Substitutions in a minibinder against a Streptomycetaceae PIN domain-containing protein

The binder covered a mostly helical surface of a PIN domain-containing protein from Streptomycetaceae, where a tryptophan, a leucine and several alanines formed a nonpolar patch among basic side chains. All structures and outcomes described here were computed rather than measured.

Target sequence: MGPTCYVLDCEAFSRTVLGDRVMLARLKDAHRSGIRVVTSSMTLIEAYHGRVKRAAWAWAMSRVVVEPVSREVAEAAVALLQDTGPHGHKYAIDAALAVIASRQRGGVVLFTSDEDDMGKLCGPGVRVVPL

Starting binder, 71 residues: MPEAPTAADKERFASLVEQLQAVKRRIRALGGPNAALEEQAFDLGDQLFFLWNDTDFPDDYDDQVARGLTN

Predicted structure:
Amino acid sequence: MGPTCYVLDCEAFSRTVLGDRVMLARLKDAHRSGIRVVTSSMTLIEAYHGRVKRAAWAWAMSRVVVEPVSREVAEAAVALLQDTGPHGHKYAIDAALAVIASRQRGGVVLFTSDEDDMGKLCGPGVRVVPL
Amino acid sequence: MPEAPTAADKERFASLVEQLQAVKRRIRALGGPNAALEEQAFDLGDQLFFLWNDTDFPDDYDDQVARGLTN
């Protein structure tokens, strides 16, 4: 069956904020196909900087569902990092996103600039696609 | 250099803002979801964003786009 959820990492969300044409096409496809577009609350924190245009941020925010990094998600991310080897601050946001992606129902596609790391974190249930 | 807005660009911008706000008011007034209005808001939001992003509007237009795309 086709995908039911797109997950955006920090780079994917940042490109959305910048109006990147490939990301825009993916978001339009998601809308037409009834595919949820998801990112994490920590992805927002990582993507934001002082040069981001308010209008572009508002537009990107209106196109995604932001899932919280709750205590439960954080605990699962810790377990994930223990199982895959990397630790702490370097992979923390990626691990939380991987947990969120693995919890989405149906076919999940995750768009990332770092498919090696995200592939290791997500396992086989999430299709990792390069940007 | 990005191109300055024409009179037609400014008129289209104002029209898109007005239409989007009207659709949002209708959605807010309904007691439940409405697929047609949500689709219209989505399409108007895209049109407004792309017009703004592709044209060198004055800085104060930024706030109007942001307000149009937020609840």

From its second helix, the binder laid Phe42, Phe49, Phe50 and Trp52 against this surface, while Asp46 and Asp54 paired with target Arg63 and Arg21. Its third helix covered target Arg54, Ala55, Ala58 and Trp59. Each variant was made from, and compared with, the best design so far, called the parent.

1. W52F and A66W changed a tryptophan resting on target Lys53 and Ala55 and an alanine against target Arg54. Computed binding went down. Phe52 kept only Lys53, while Trp66 added Ala58. Reduced coverage of Ala55, which binder Asp62 also stopped packing against, may have outweighed the new contacts.

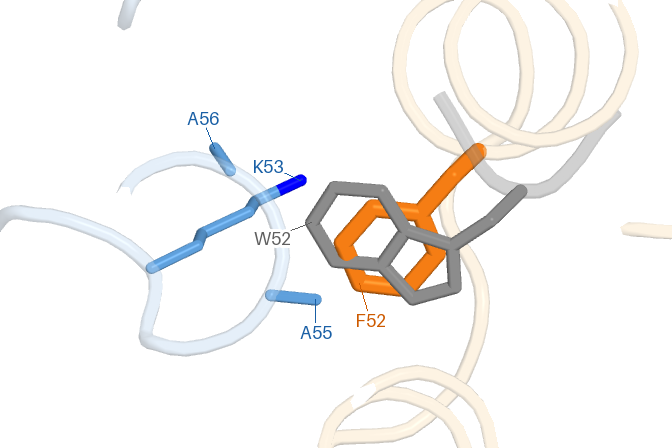
W52F beside target Lys53, Ala55 and Ala56, with the old side chain gray, the new one orange and target residues blue. Each close-up shows one of several predicted models, with close polar atoms joined by dashes; the text counts only contacts that most of the models share.

2. G45M, F49I and W52Y altered a glycine grazing target Trp59 and Arg63, the phenylalanine on Gly19, Ala56 and Trp59, and the tryptophan on Lys53 and Ala55. The variant ranked far lower and could not be placed reliably on the target. Isoleucine may have been a poor substitute for a flat ring, although its effect was not isolated.

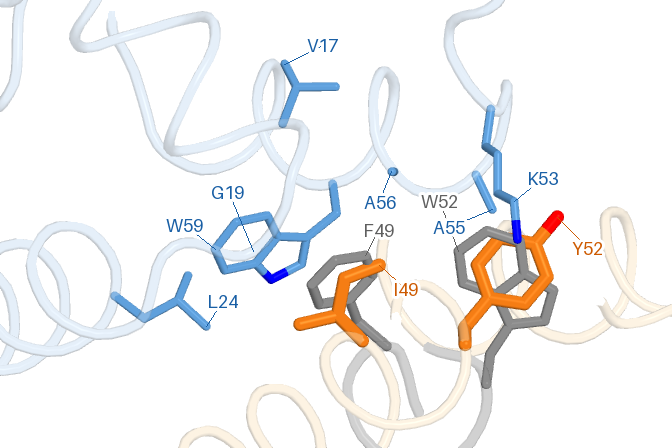
F49I and W52Y with target Gly19, Lys53, Ala55, Ala56 and Trp59.

3. F42H replaced the ring against target His31 and Arg63, and D62W the aspartate hydrogen-bonded to the backbone of target Ala55. A large predicted loss followed, with no dependable model of the complex. Tryptophan cannot accept hydrogen bonds as aspartate does, which offered one possible explanation.

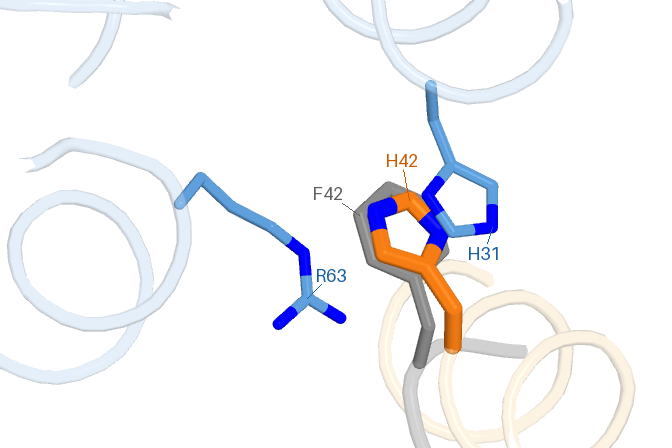
F42H with target His31 and Arg63.

4. In the third helix, D63E and A66Q changed two neighbours of target Arg54, and L69P the leucine on target Ala58 and Trp59. Computed binding fell sharply, and the binding mode became uncertain. Proline lacks a backbone amide hydrogen and may have distorted the helix.

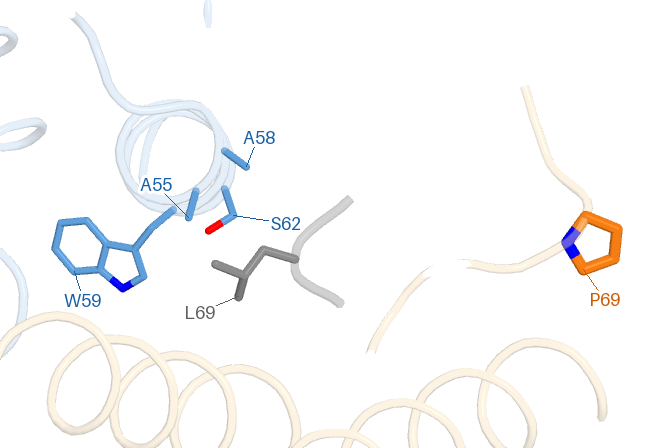
L69P laid onto the parent's pose, near target Ala58 and Trp59.

5. E39Q and G45L affected residues in marginal contact with the target, the first at His31 and the second at Trp59 and Arg63. The pair was far inferior by the score. Both new side chains remained peripheral, while binder Phe49 shifted from target Gly19 to Leu24. These small changes did not explain so large a loss.

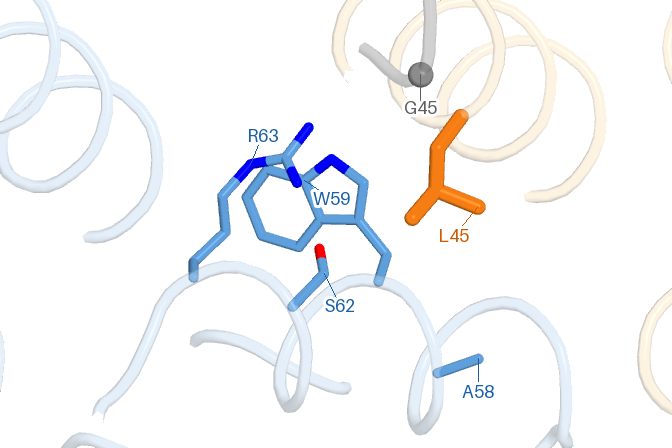
G45L with target Trp59, Ser62 and Arg63.

6. F49W and L69F enlarged two residues that lay against target Trp59. Together they were expected to hurt. Both kept their partners, but binder Asp46 lost its hydrogen bond to Trp59 and gained a salt bridge to target Lys28, suggesting that the extra bulk disturbed nearby polar contacts.

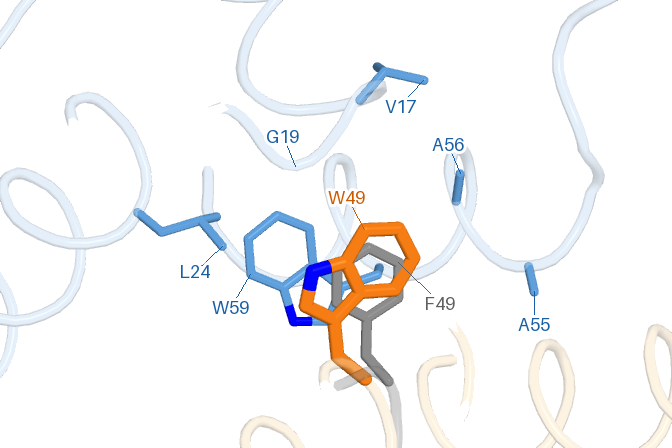
F49W with target Gly19, Ala56 and Trp59.

7. F49M, D63Y and T70I replaced the ring on target Gly19, Ala56 and Trp59, the aspartate paired with Arg54, and a loop threonine skimming Ala58. The predicted loss was large. Ile70 settled onto Ala58, but Met49 gave up Gly19 and Tyr63 scarcely reached Arg54. The added packing apparently could not repay the loss of a ring and a salt bridge.

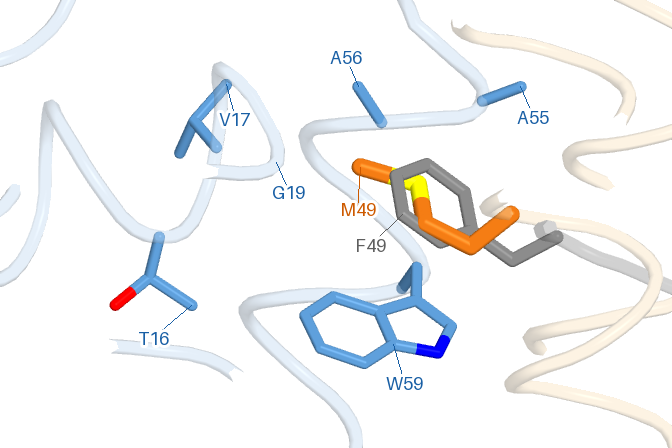
F49M with target Gly19, Ala56 and Trp59.

8. I27L changed a first-helix residue without lasting target contact, and F42Y added a hydroxyl to the ring on target His31 and Arg63. Computed binding went up, and this variant became the parent. Tyr42 kept the earlier contacts, Leu27 stayed off the interface, and binder Asp43 paired with target Lys28. Tyrosine may have suited these polar surroundings, though the two substitutions were not separated.

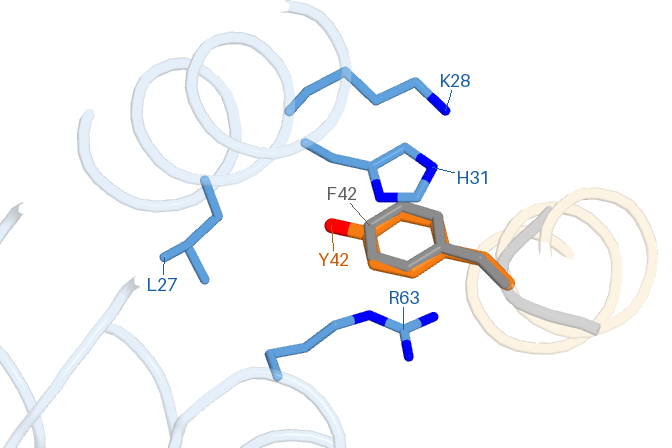
F42Y with target Lys28, His31 and Arg63.

9. E39K, D43E and Y61A replaced a glutamate now hydrogen-bonded to target His31, the aspartate paired with target Lys28, and a third-helix tyrosine with no persistent target partner. The variant ranked far higher, and all three substitutions were carried forward. None of the new residues held a target contact, but binder Tyr42 gained a hydrogen bond to His31, and Phe49 exchanged target Gly19 for Leu24 and Ala55. The benefit was plausibly indirect, through better seating of these rings.

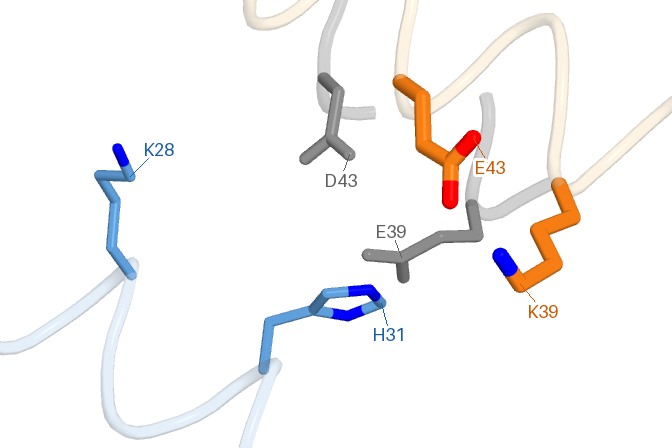
E39K and D43E with target Lys28 and His31.

10. F49I replaced the ring now spanning target Leu24, Ala55, Ala56 and Trp59, and N53T an asparagine brushing Gly19 and Leu24. Computed binding dropped steeply, and no trustworthy arrangement of the complex emerged. A shorter, branched side chain probably could not span the nonpolar patch.

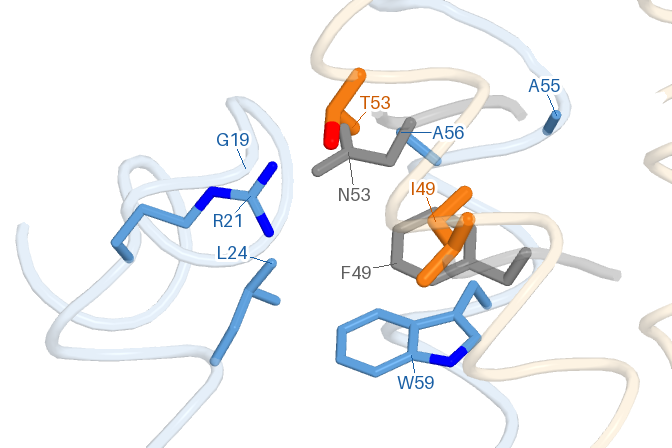
F49I and N53T with target Gly19, Leu24, Ala56 and Trp59.

11. K39A and Q40E, both off the interface, accompanied D62Q, at the aspartate bonded to the backbone of target Arg54 and Ala55. The result was a predicted loss. Gln62 preserved those hydrogen bonds, but binder Tyr42 lost its bond to His31, and Phe49 and Phe50 lost target Leu24 and Lys28, respectively. This suggested a shift of the second helix.

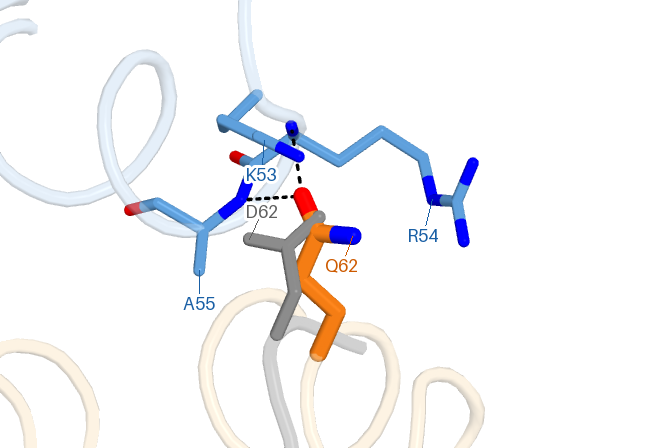
D62Q with target Lys53, Arg54 and Ala55.

12. F49S, N53S and D63Q changed the ring on the nonpolar patch, the asparagine near target Gly19, and the salt-bridge partner of target Arg54. The combination was expected to hurt greatly, and its position on the target was unresolved. Removing nonpolar surface and a complementary charge together was the likely cause.

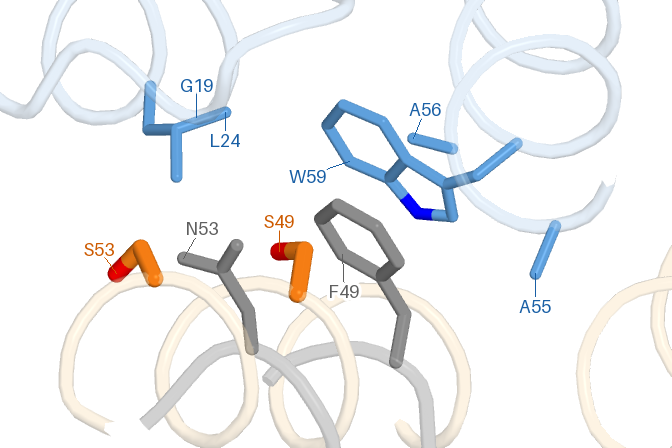
F49S and N53S with target Gly19, Leu24, Ala56 and Trp59.

13. G45Q added a side chain where glycine had grazed target Arg63, and D54F replaced the aspartate paired with target Arg21. Computed binding was essentially unchanged, so the parent was kept. Gln45 hydrogen-bonded to Arg63, and Phe54 lay against Arg21 and Leu24. The new contacts may have roughly balanced the lost salt bridge.

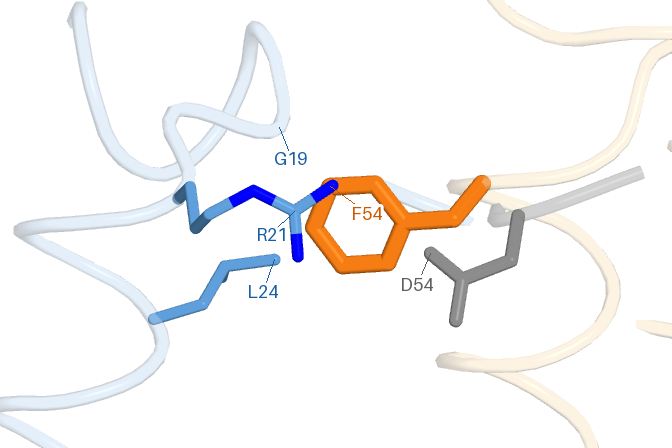
D54F with target Gly19, Arg21 and Leu24.

14. Y42Q and F49V exchanged two rings, one on target His31 and Arg63 and the other on the patch around Trp59. The variant ranked far below the parent and yielded no credible pose. Valine was probably too small for the patch, though the glutamine may also have contributed.

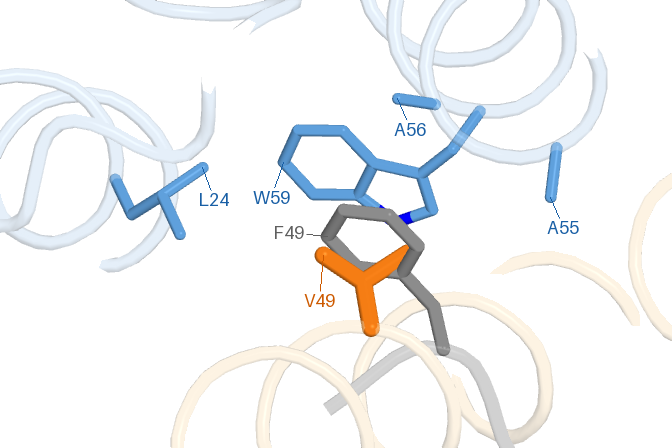
F49V with target Leu24, Ala55, Ala56 and Trp59.

15. F49M, W52V and A66I changed the same central phenylalanine, the tryptophan on target Lys53 and Ala55, and the alanine on Arg54. Computed binding went down markedly. Met49 retained only Trp59, Val52 touched Ala55 and made a backbone hydrogen bond to Lys53, and Ile66 added Ala58. Aliphatic side chains seemed unable to reproduce the broad packing of the rings.

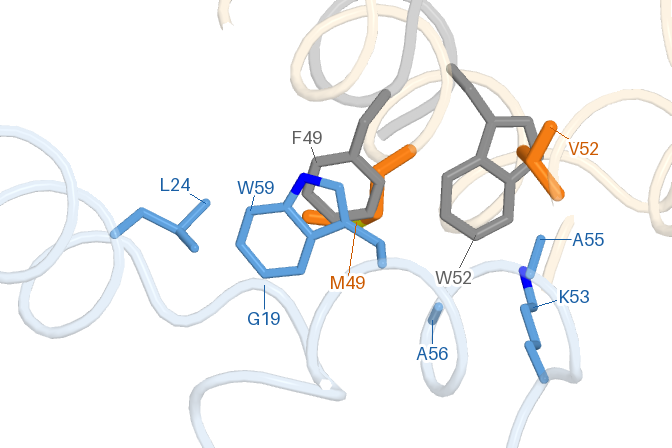
F49M and W52V with target Leu24, Lys53, Ala55 and Trp59.

16. F49V, at the nonpolar patch, was combined with A66E, against target Arg54, and T70L, at the fringe of Ala58. This variant was much inferior by the score. Without a reliable complex, any pairing of Glu66 with Arg54 could not be assessed, and the missing ring was again a likely factor.

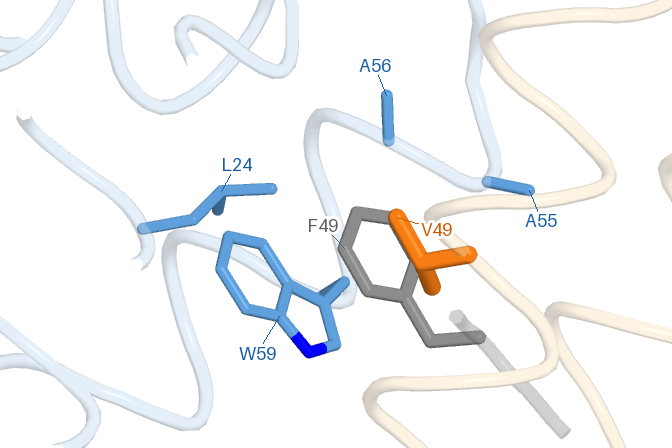
F49V among target Leu24, Ala55, Ala56 and Trp59.

17. D46W replaced the aspartate linking target Trp59 and Arg63, W52V the ring on Lys53 and Ala55, and A66F the alanine on Arg54. A heavy predicted loss resulted, leaving the binder's placement in doubt. Trp46 could not have kept the salt bridge, which may have compounded the loss of Trp52.

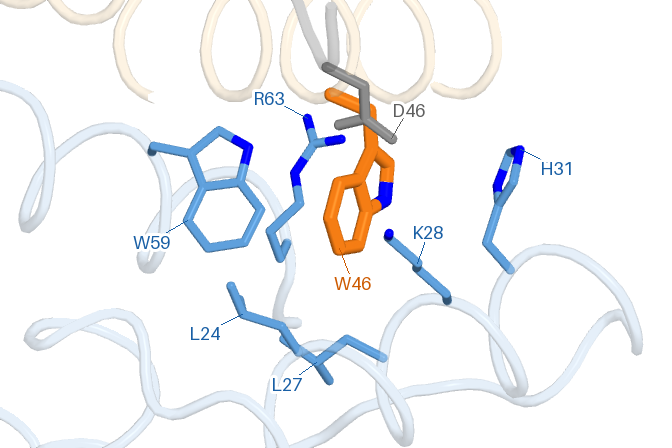
D46W with target Lys28, Trp59 and Arg63.

18. L30S changed a first-helix leucine off the interface, Y42Q the tyrosine on target His31 and Arg63, and A66S the alanine on Arg54. The variant ranked lower. Ser66 still touched Arg54, but Gln42 kept only its packing against Arg63. Losing His31 was a plausible cause, although Ser30 might also have loosened the binder's fold.

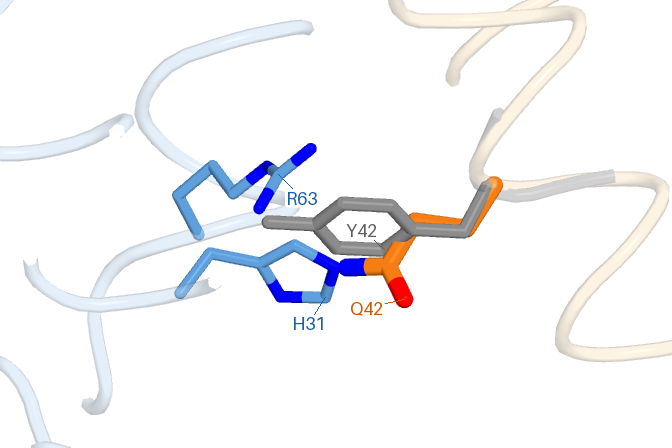
Y42Q with target His31 and Arg63.

19. A66V and L69R altered the alanine against target Arg54 and the leucine over Ala58 and Trp59. Computed binding fell substantially, and no convincing complex was obtained. Arginine probably fitted poorly on a nonpolar spot flanked by the target's own arginines.

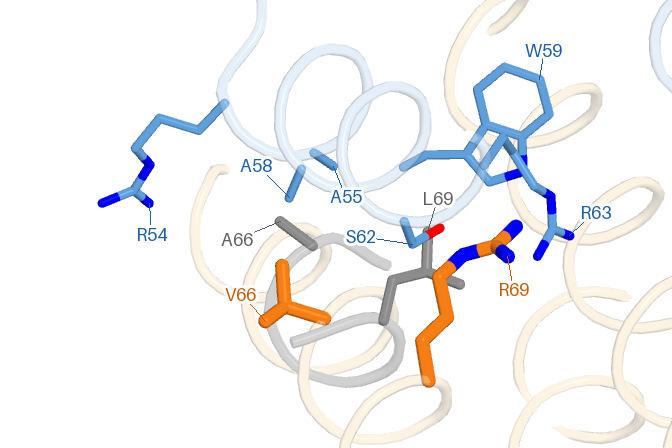
L69R and A66V with target Arg54, Ala58, Trp59 and Arg63.

The best design overall was variant 9, carrying I27L, E39K, F42Y, D43E and Y61A. It ranked far higher than the starting binder, and its interface was predicted with confidence.

Final sequence: MPEAPTAADKERFASLVEQLQAVKRRLRALGGPNAALEKQAYELGDQLFFLWNDTDFPDDADDQVARGLTN

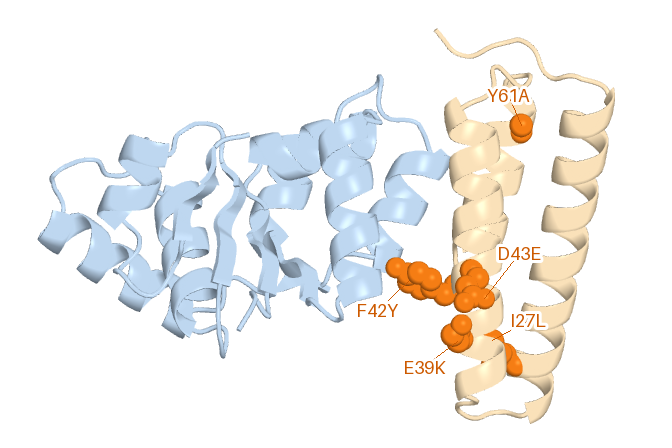
The final complex, with the target pale blue, the binder pale orange and side chains that differ from the start as orange spheres.

The predictions favored a row of aromatic residues on the binder's second helix: Tyr42 against target His31 and Arg63, Phe49 and Phe50 around Leu24 and Trp59, and Trp52 on Lys53 and Ala55. Support was broadest for Phe49, since every variant replacing it ranked lower, although each carried other substitutions. On the third helix, the nonpolar Val65, Ala66 and Leu69 completed the packing.

Around this core, the favored design placed Asp46, Asp54 and Asp63 opposite target Arg63, Arg21 and Arg54, with Asp62 accepting backbone hydrogen bonds. Of these, only Asp54 was replaced without a predicted cost, by phenylalanine alongside G45Q. Positions 39 and 43 needed no direct target contact. On the evidence of combined substitutions, the predictions favored avoiding smaller side chains at 49 and 52, tryptophan at 49, histidine or glutamine at 42, replacement of the aspartates at 46, 62 and 63, and proline or positive charge at 69.